The site on this YlxR family protein, from the Terrabacteria group, poses a mixed chemical problem. Nonpolar side chains from a helix, nearby strands and loops lie among acidic and basic ones, so a binder has to cover the oily surface while accommodating the charges around it.

Target sequence: MSAGRKTHGRTCIACRQVADKPELVRVVRAVDGFIHIDPSGKVNGRGAYVHPRQQCFDAAIRRRRFDHALKVRLQEDDTDKLLKDFERLKNVIEFDAHKEGDSS

The starting design is a 64-residue helical minibinder: SRREFIRRLIRLAFGYYFDKKPEERARIRAEYRELAREFGGNPKYREYIDRLEALMNELDAEDQ

A model of the two together, with the target as the first chain:
Amino acid sequence: MSAGRKTHGRTCIACRQVADKPELVRVVRAVDGFIHIDPSGKVNGRGAYVHPRQQCFDAAIRRRRFDHALKVRLQEDDTDKLLKDFERLKNVIEFDAHKEGDSS
Amino acid sequence: SRREFIRRLIRLAFGYYFDKKPEERARIRAEYRELAREFGGNPKYREYIDRLEALMNELDAEDQ
């Protein structure tokens, strides 16, 4: 039986699938202009949500999905920082997202 | 609940990664211990609790 509580479904900007907010990571364009991962969800600014897995982060960057969602042109430093941050944390946060291998 | 665990795990990991202030890291470690007490009896959750601890230790070593 599924839990019957209100959820703010969010769409992963990479794969376009709707998921509960706890399953997605928020990336924010903060009011100071910096673009970073926002684990609290409470940083003021425009946000975009993405699955905490390599394929989704890579796709969002390659296809400029953050640019569209955050209404800003991400620069190389922005994307490098997002990937670096995710790479350090994915081992901890890819709880169920690393279930399937990369087979065809 | 599983959703509560995932939310707290992600928040603690990112919090420790982004905030290098000793008092904030001490607060996060206290919350980590509470998370481990509440969920550590389940082997599935314990695995990720251990990974969080390893990350925090690595970050401490890097930021000394």
């Amino acid at each position: 039986m599924s839990a019957g509580r209100k959820t703010h479904g969010r769409t992963c900007i990479a794969c376009r699938q709707v998921a509960d907010k706890p399953e997605l990571v928020r990336v924010v364009r903060a009011v100071d202009g910096f673009i970073h991962i926002d684990p609290s969800g409470k940083v003021n600014g425009r946000g975009a949500y993405v699955h905490p897995r390599q394929q989704c982060f890579d796709a969002a960057i390659r296809r400029r999905r953050f640019d569209h969602a955050l209404k800003v042109r991400l620069q190389e430093d922005d994307t490098d920082k997002l990937l670096k941050d995710f790479e350090r944390l994915k081992n901890v946060i890819e709880f169920d997202a690393h279930k399937e291998g990369d087979s065809s | 609940s599983r959703r509560e665990f995932i939310r707290r795990l992600i928040r603690l990991a990112f919090g420790y990664y982004f905030d290098k202030k000793p008092e904030e890291r001490a607060r996060i470690r206290a919350e980590y211990r509470e998370l481990a007490r509440e969920f550590g009896g389940n082997p599935k959750y314990r695995e990720y609790i251990d990974r969080l601890e390893a990350l925090m230790n690595e970050l401490d070593a890097e930021d000394q």

Its first helix lays F5 and I6 against target F95, L9 against V92 and I10 against I93, while F14, Y17 and F18 cover the region around I37, D85 and L89. Its third helix adds nonpolar contacts with V92 and F95, and salt bridges to R88. Each variant is compared with the parent, the best design up to that point, and replacements always refer to the binder. All structures and effects described here are model predictions, untested by experiment.

F5L comes out behind in the prediction and is dropped. The phenylalanine rests against target F95, whereas leucine finds no lasting partner. Binder R2 also loses its salt bridge to D96, and L9 its contact with V92. Leucine is still nonpolar, which suggests that the reach or flat face of the ring matters.

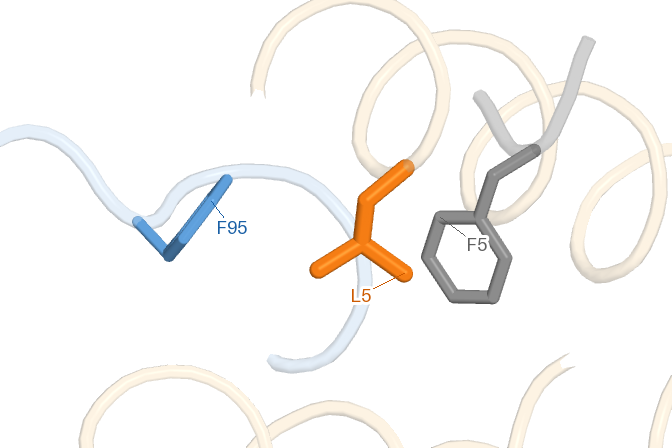
F5L beside target F95, with the old side chain in gray, the new one in orange and the target in blue. Throughout, dashed lines are the polar contacts of just the one model drawn; the text follows the consensus of the predictions, so the two can differ.

R2M+A13E is far less likely to bind, by the model, and is discarded. In the parent, R2 touches target F95 and pairs with D96, while A13 just grazes L89, V92 and I93. The variant cannot be placed reliably on the target. Losing a salt bridge and pushing a carboxylate toward nonpolar residues could both hurt, but their effects cannot be separated.

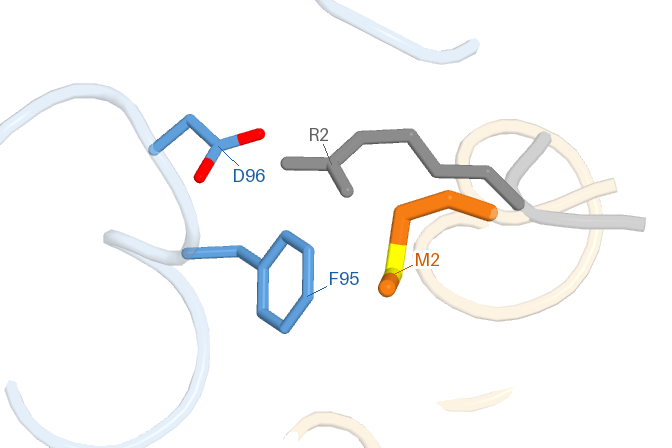
R2M near target F95 and D96, with the variant superimposed on the parent's pose.

I10M is predicted to be beneficial and becomes the parent. Both side chains contact target I93, so the contacts alone do not explain the gain. Unbranched, flexible methionine may simply settle against this surface more easily.

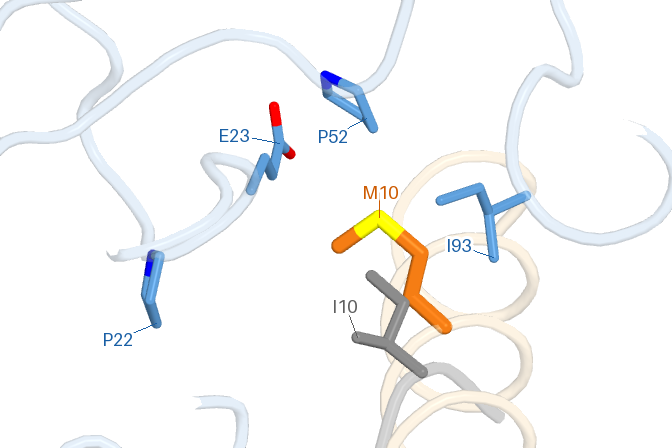
I10M among target P22, E23, P52 and I93.

I6Q is expected to enhance affinity and is carried forward. Isoleucine leans on target F95, while glutamine only brushes E23 and P52. With no strong new contact, the cause is uncertain, though a polar amide may suit a position bordering a charged part of the target.

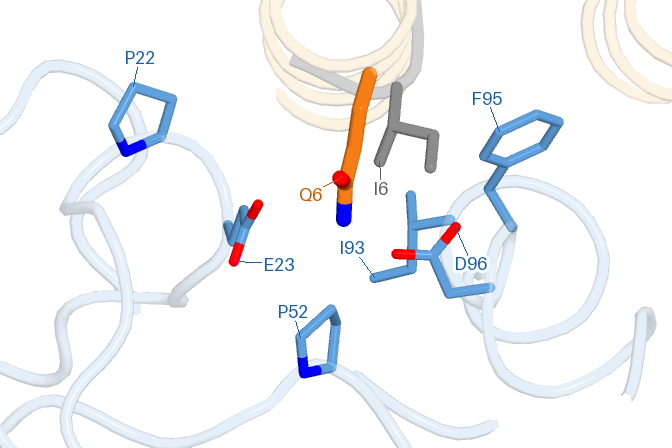
I6Q with target E23, P52, F95 and their neighbors.

L9I is predicted to be neutral, so the parent stays. Isoleucine keeps leucine's contact with target V92, as befits a side chain of the same size. Elsewhere, binder Y48 gains a hydrogen bond to the E94 backbone and R51 a contact with N91, without net benefit.

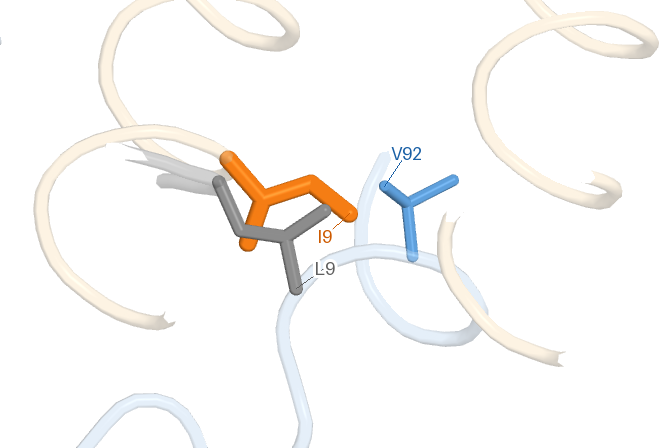
L9I next to target V92.

F5Q comes out far behind in the prediction and is rejected. Like leucine, glutamine fails to hold target F95. Binder Y48 and R51 also slip off V92, and R3 off E23, despite new contacts from K44 to E100 and R51 to N91. Both replacements at position 5 point to the value of its aromatic ring.

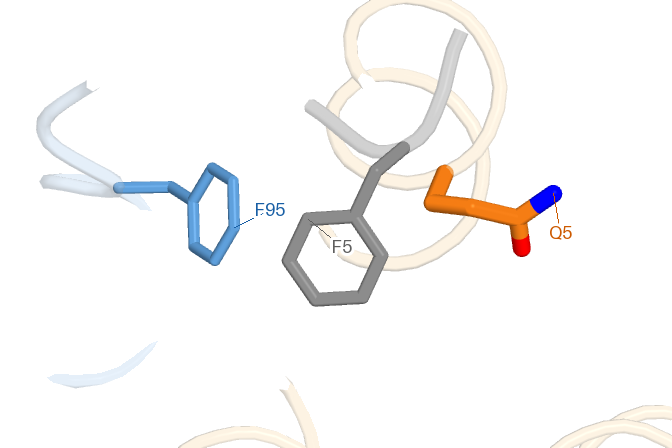
F5Q next to target F95.

Y48F leaves predicted affinity about unchanged and is not kept. Without the hydroxyl, the ring still touches target V92 and F95, and now E94 too. Binder Q6 gains a hydrogen bond to the F95 backbone and R51 a salt bridge to E94, yet the hydroxyl appears to matter little overall.

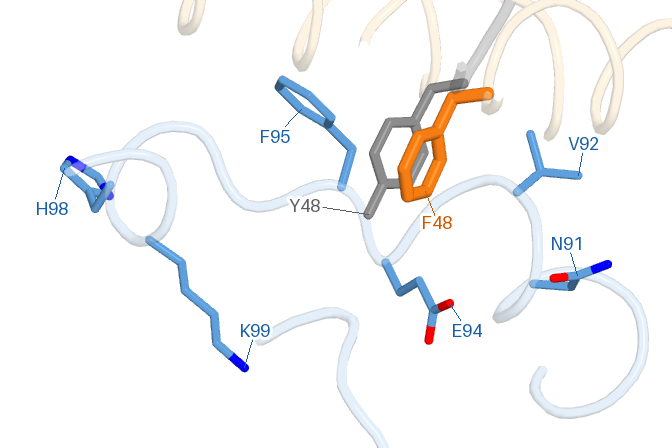
Y48F with target V92, E94, F95 and surrounding residues.

L9A is expected to reduce affinity sharply, and leucine stays. Alanine is too short to maintain the contact with target V92. Binder R51 loses V92 as well, and R3 loses E23. The missing carbons probably leave a gap in the nonpolar center of the interface.

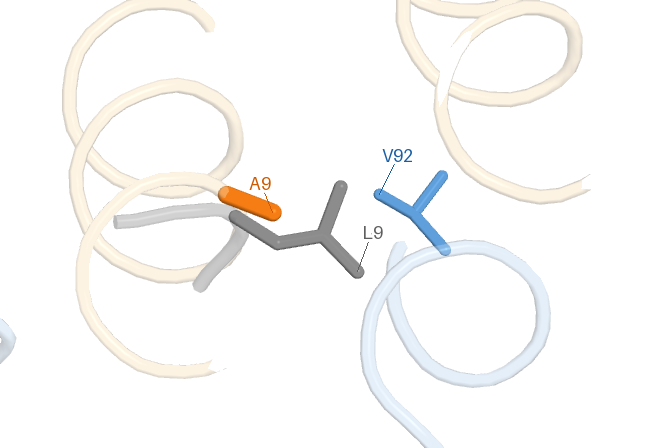
L9A next to target V92.

F14M comes out ahead in the prediction and becomes the parent. Phenylalanine touches target V25, I37, P39, L89 and I93, of which methionine retains only P39 and L89. Meanwhile, binder F18 reaches L89 and R51 reaches N91. A slimmer side chain may let its neighbors seat better, a reminder that touching more residues need not mean fitting better.

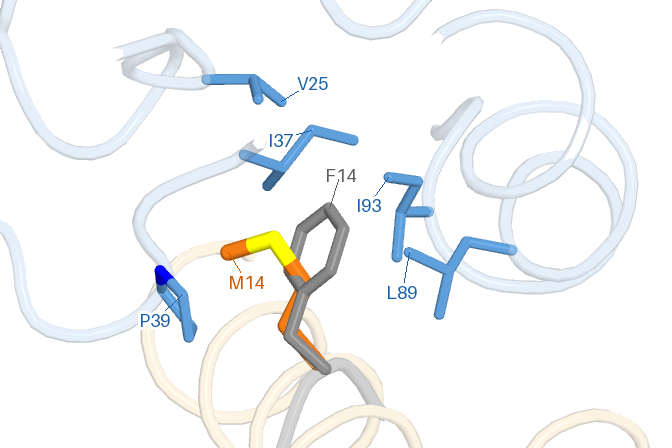
F14M among target V25, I37, P39, L89 and I93.

E58L is neutral in the model, and the parent is retained. Glutamate forms a salt bridge with target R88, which leucine hardly reaches. That pair seems dispensable, perhaps because water competes for it or because binder E62 can serve the same arginine.

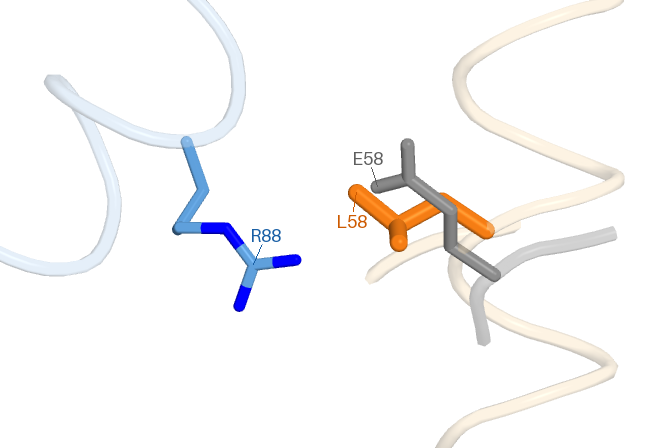
E58L beside target R88.

R7P+K44E is more likely to bind, by the model, and both replacements are carried forward. Proline keeps arginine's contact with target P22. K44 scarcely meets D96, whereas E44 lies against K99 and forms a salt bridge with it. Binder L9 gains F95, while Q6 loses E23, F18 loses L89 and Y45 loses F95. The new charge pair is a plausible contributor, but neither replacement is tried alone, so the credit stays shared.

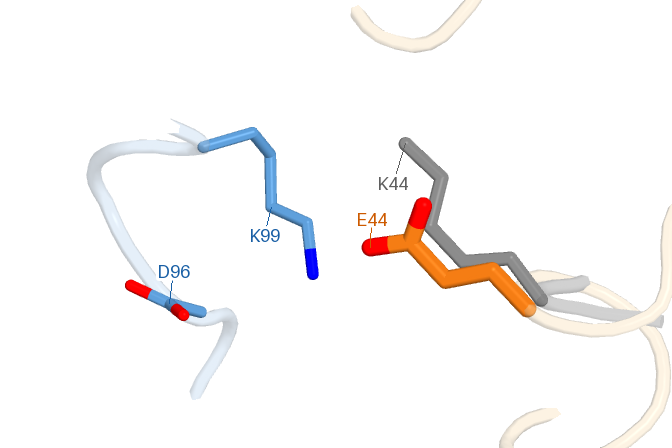
K44E with target D96 and K99.

E44W makes no appreciable difference to the prediction and is set aside. Tryptophan gives up the salt bridge to target K99 but lies against both that lysine and F95. Added nonpolar contact may offset the lost charge pair, or this position may contribute little either way.

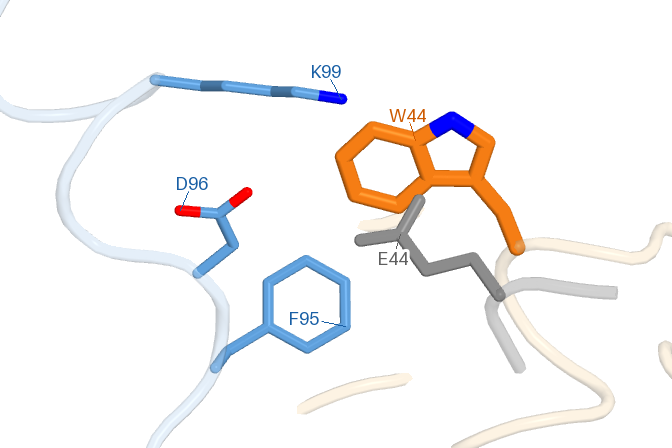
E44W near target F95, D96 and K99.

G15S is predicted to be neutral and is not adopted. Glycine and serine both merely skim target P39. There seems to be room for a small side chain, but nothing for its hydroxyl to gain.

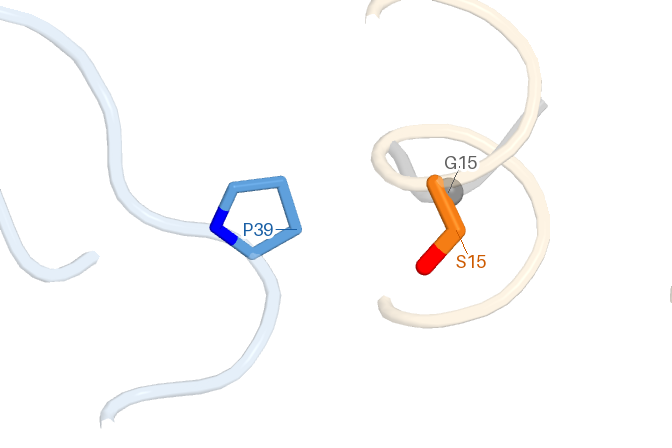
G15S beside target P39.

F18P+L55E is predicted to be strongly deleterious and is discarded. In the parent, F18 covers target I37, P39 and D85, and L55 sits on V92. The model finds no dependable arrangement for the new complex. Proline could distort the first helix, and glutamate brings charge to a nonpolar contact, but this variant cannot apportion the blame.

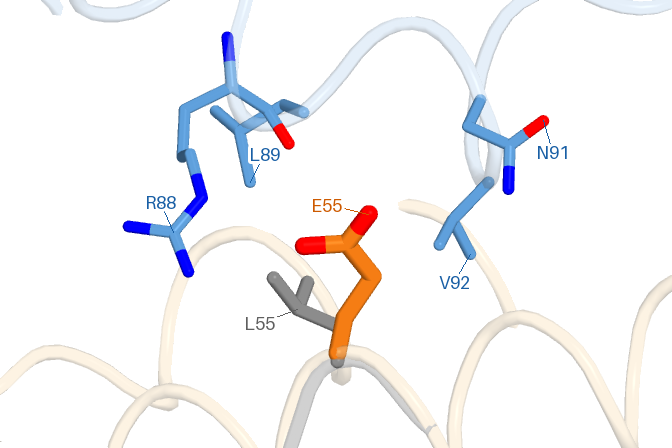
L55E near target R88, L89, N91 and V92, with the variant superimposed on the parent's pose.

L55E alone falls far behind the parent in the prediction and is also dropped. Glutamate still reaches target V92, but binder L9 loses V92 and F95, and A13 loses V92, with only an L59 contact to R88 in return. A carboxylate is costly to strip of water, and here it appears to unsettle the nonpolar cluster. This replacement is damaging enough by itself that the effect of F18P remains unknown.

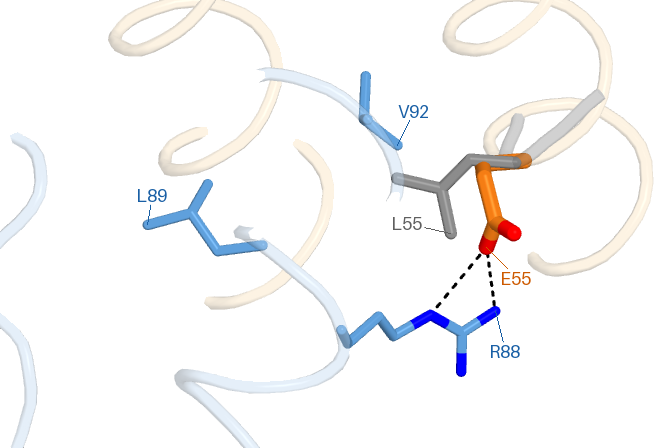
L55E with target R88, L89 and V92.

F18I comes out level in the prediction, so phenylalanine stays. Isoleucine holds target P39 but lets go of I37 and D85. Binder M14 picks up I37 and R3 forms a salt bridge with D20, which may compensate for the missing ring.

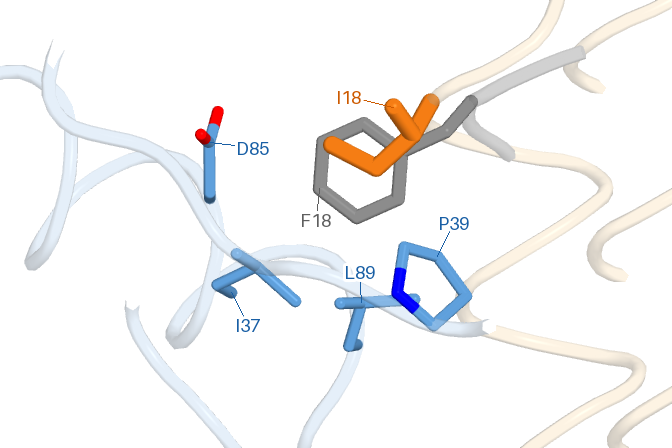
F18I among target I37, P39, D85 and L89.

Y48L is expected to leave affinity much the same and is not carried forward. Leucine preserves the contact with target F95, while binder Q6 gains A97 and R51 loses V92. Together with Y48F, this suggests that nonpolar bulk is sufficient at position 48.

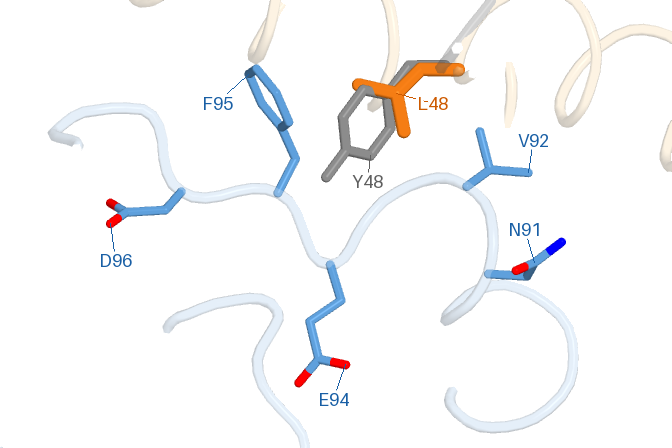
Y48L with target F95 and neighboring residues N91, V92, E94 and D96.

L9F is predicted to reduce affinity greatly and is rejected. Phenylalanine touches target V92 and F95, just as leucine does, but binder R51 loses V92. The ring may be too bulky for the space. Since alanine also fares badly and isoleucine is tolerated, position 9 appears to select for size.

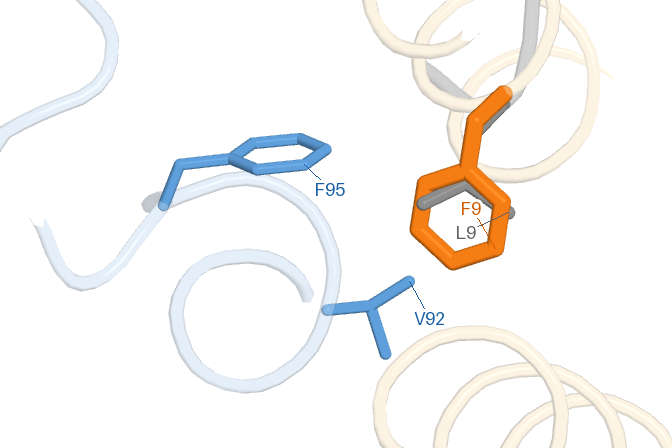
L9F with target V92 and F95.

The best design overall combines I6Q+R7P+I10M+F14M+K44E. It comes out far ahead of the starting design in the prediction, and its interface is modelled with confidence.

Final sequence: SRREFQPRLMRLAMGYYFDKKPEERARIRAEYRELAREFGGNPEYREYIDRLEALMNELDAEDQ

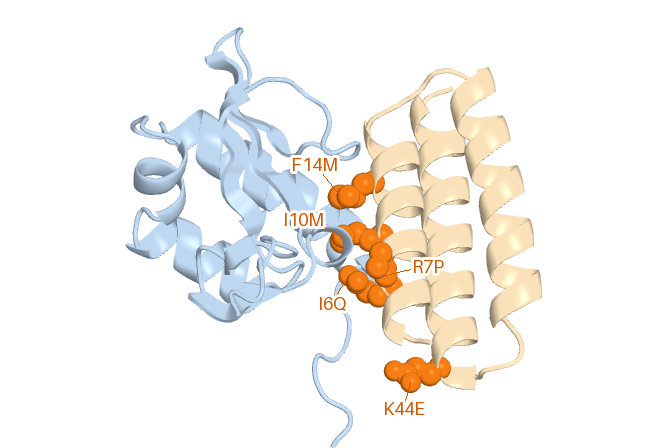
The final complex, with the target in pale blue, the binder in pale orange and side chains that differ from the start as orange spheres.

The predictions favor a closely fitted nonpolar cover for target V92 and F95. That means an aromatic ring at binder position 5, a medium aliphatic side chain at 9 and leucine at 55, with more latitude among large hydrophobic residues at 48. Flexible methionines are favored at 10, against target I93, and at 14, against V25, P39 and L89, while position 18 accepts phenylalanine or isoleucine. Binder Y17, R51 and L52 also contact the target helix in the final model, but are never varied.

Around this center, the predictions favor glutamine at 6 and the combination of proline at 7 with glutamate at 44, although the salt bridges from positions 44 and 58 can each be traded away without apparent cost. The changes to avoid, by the model, are removing the ring at 5, markedly shrinking or enlarging the side chain at 9, placing an acid against V92 at 55, and the combination R2M+A13E.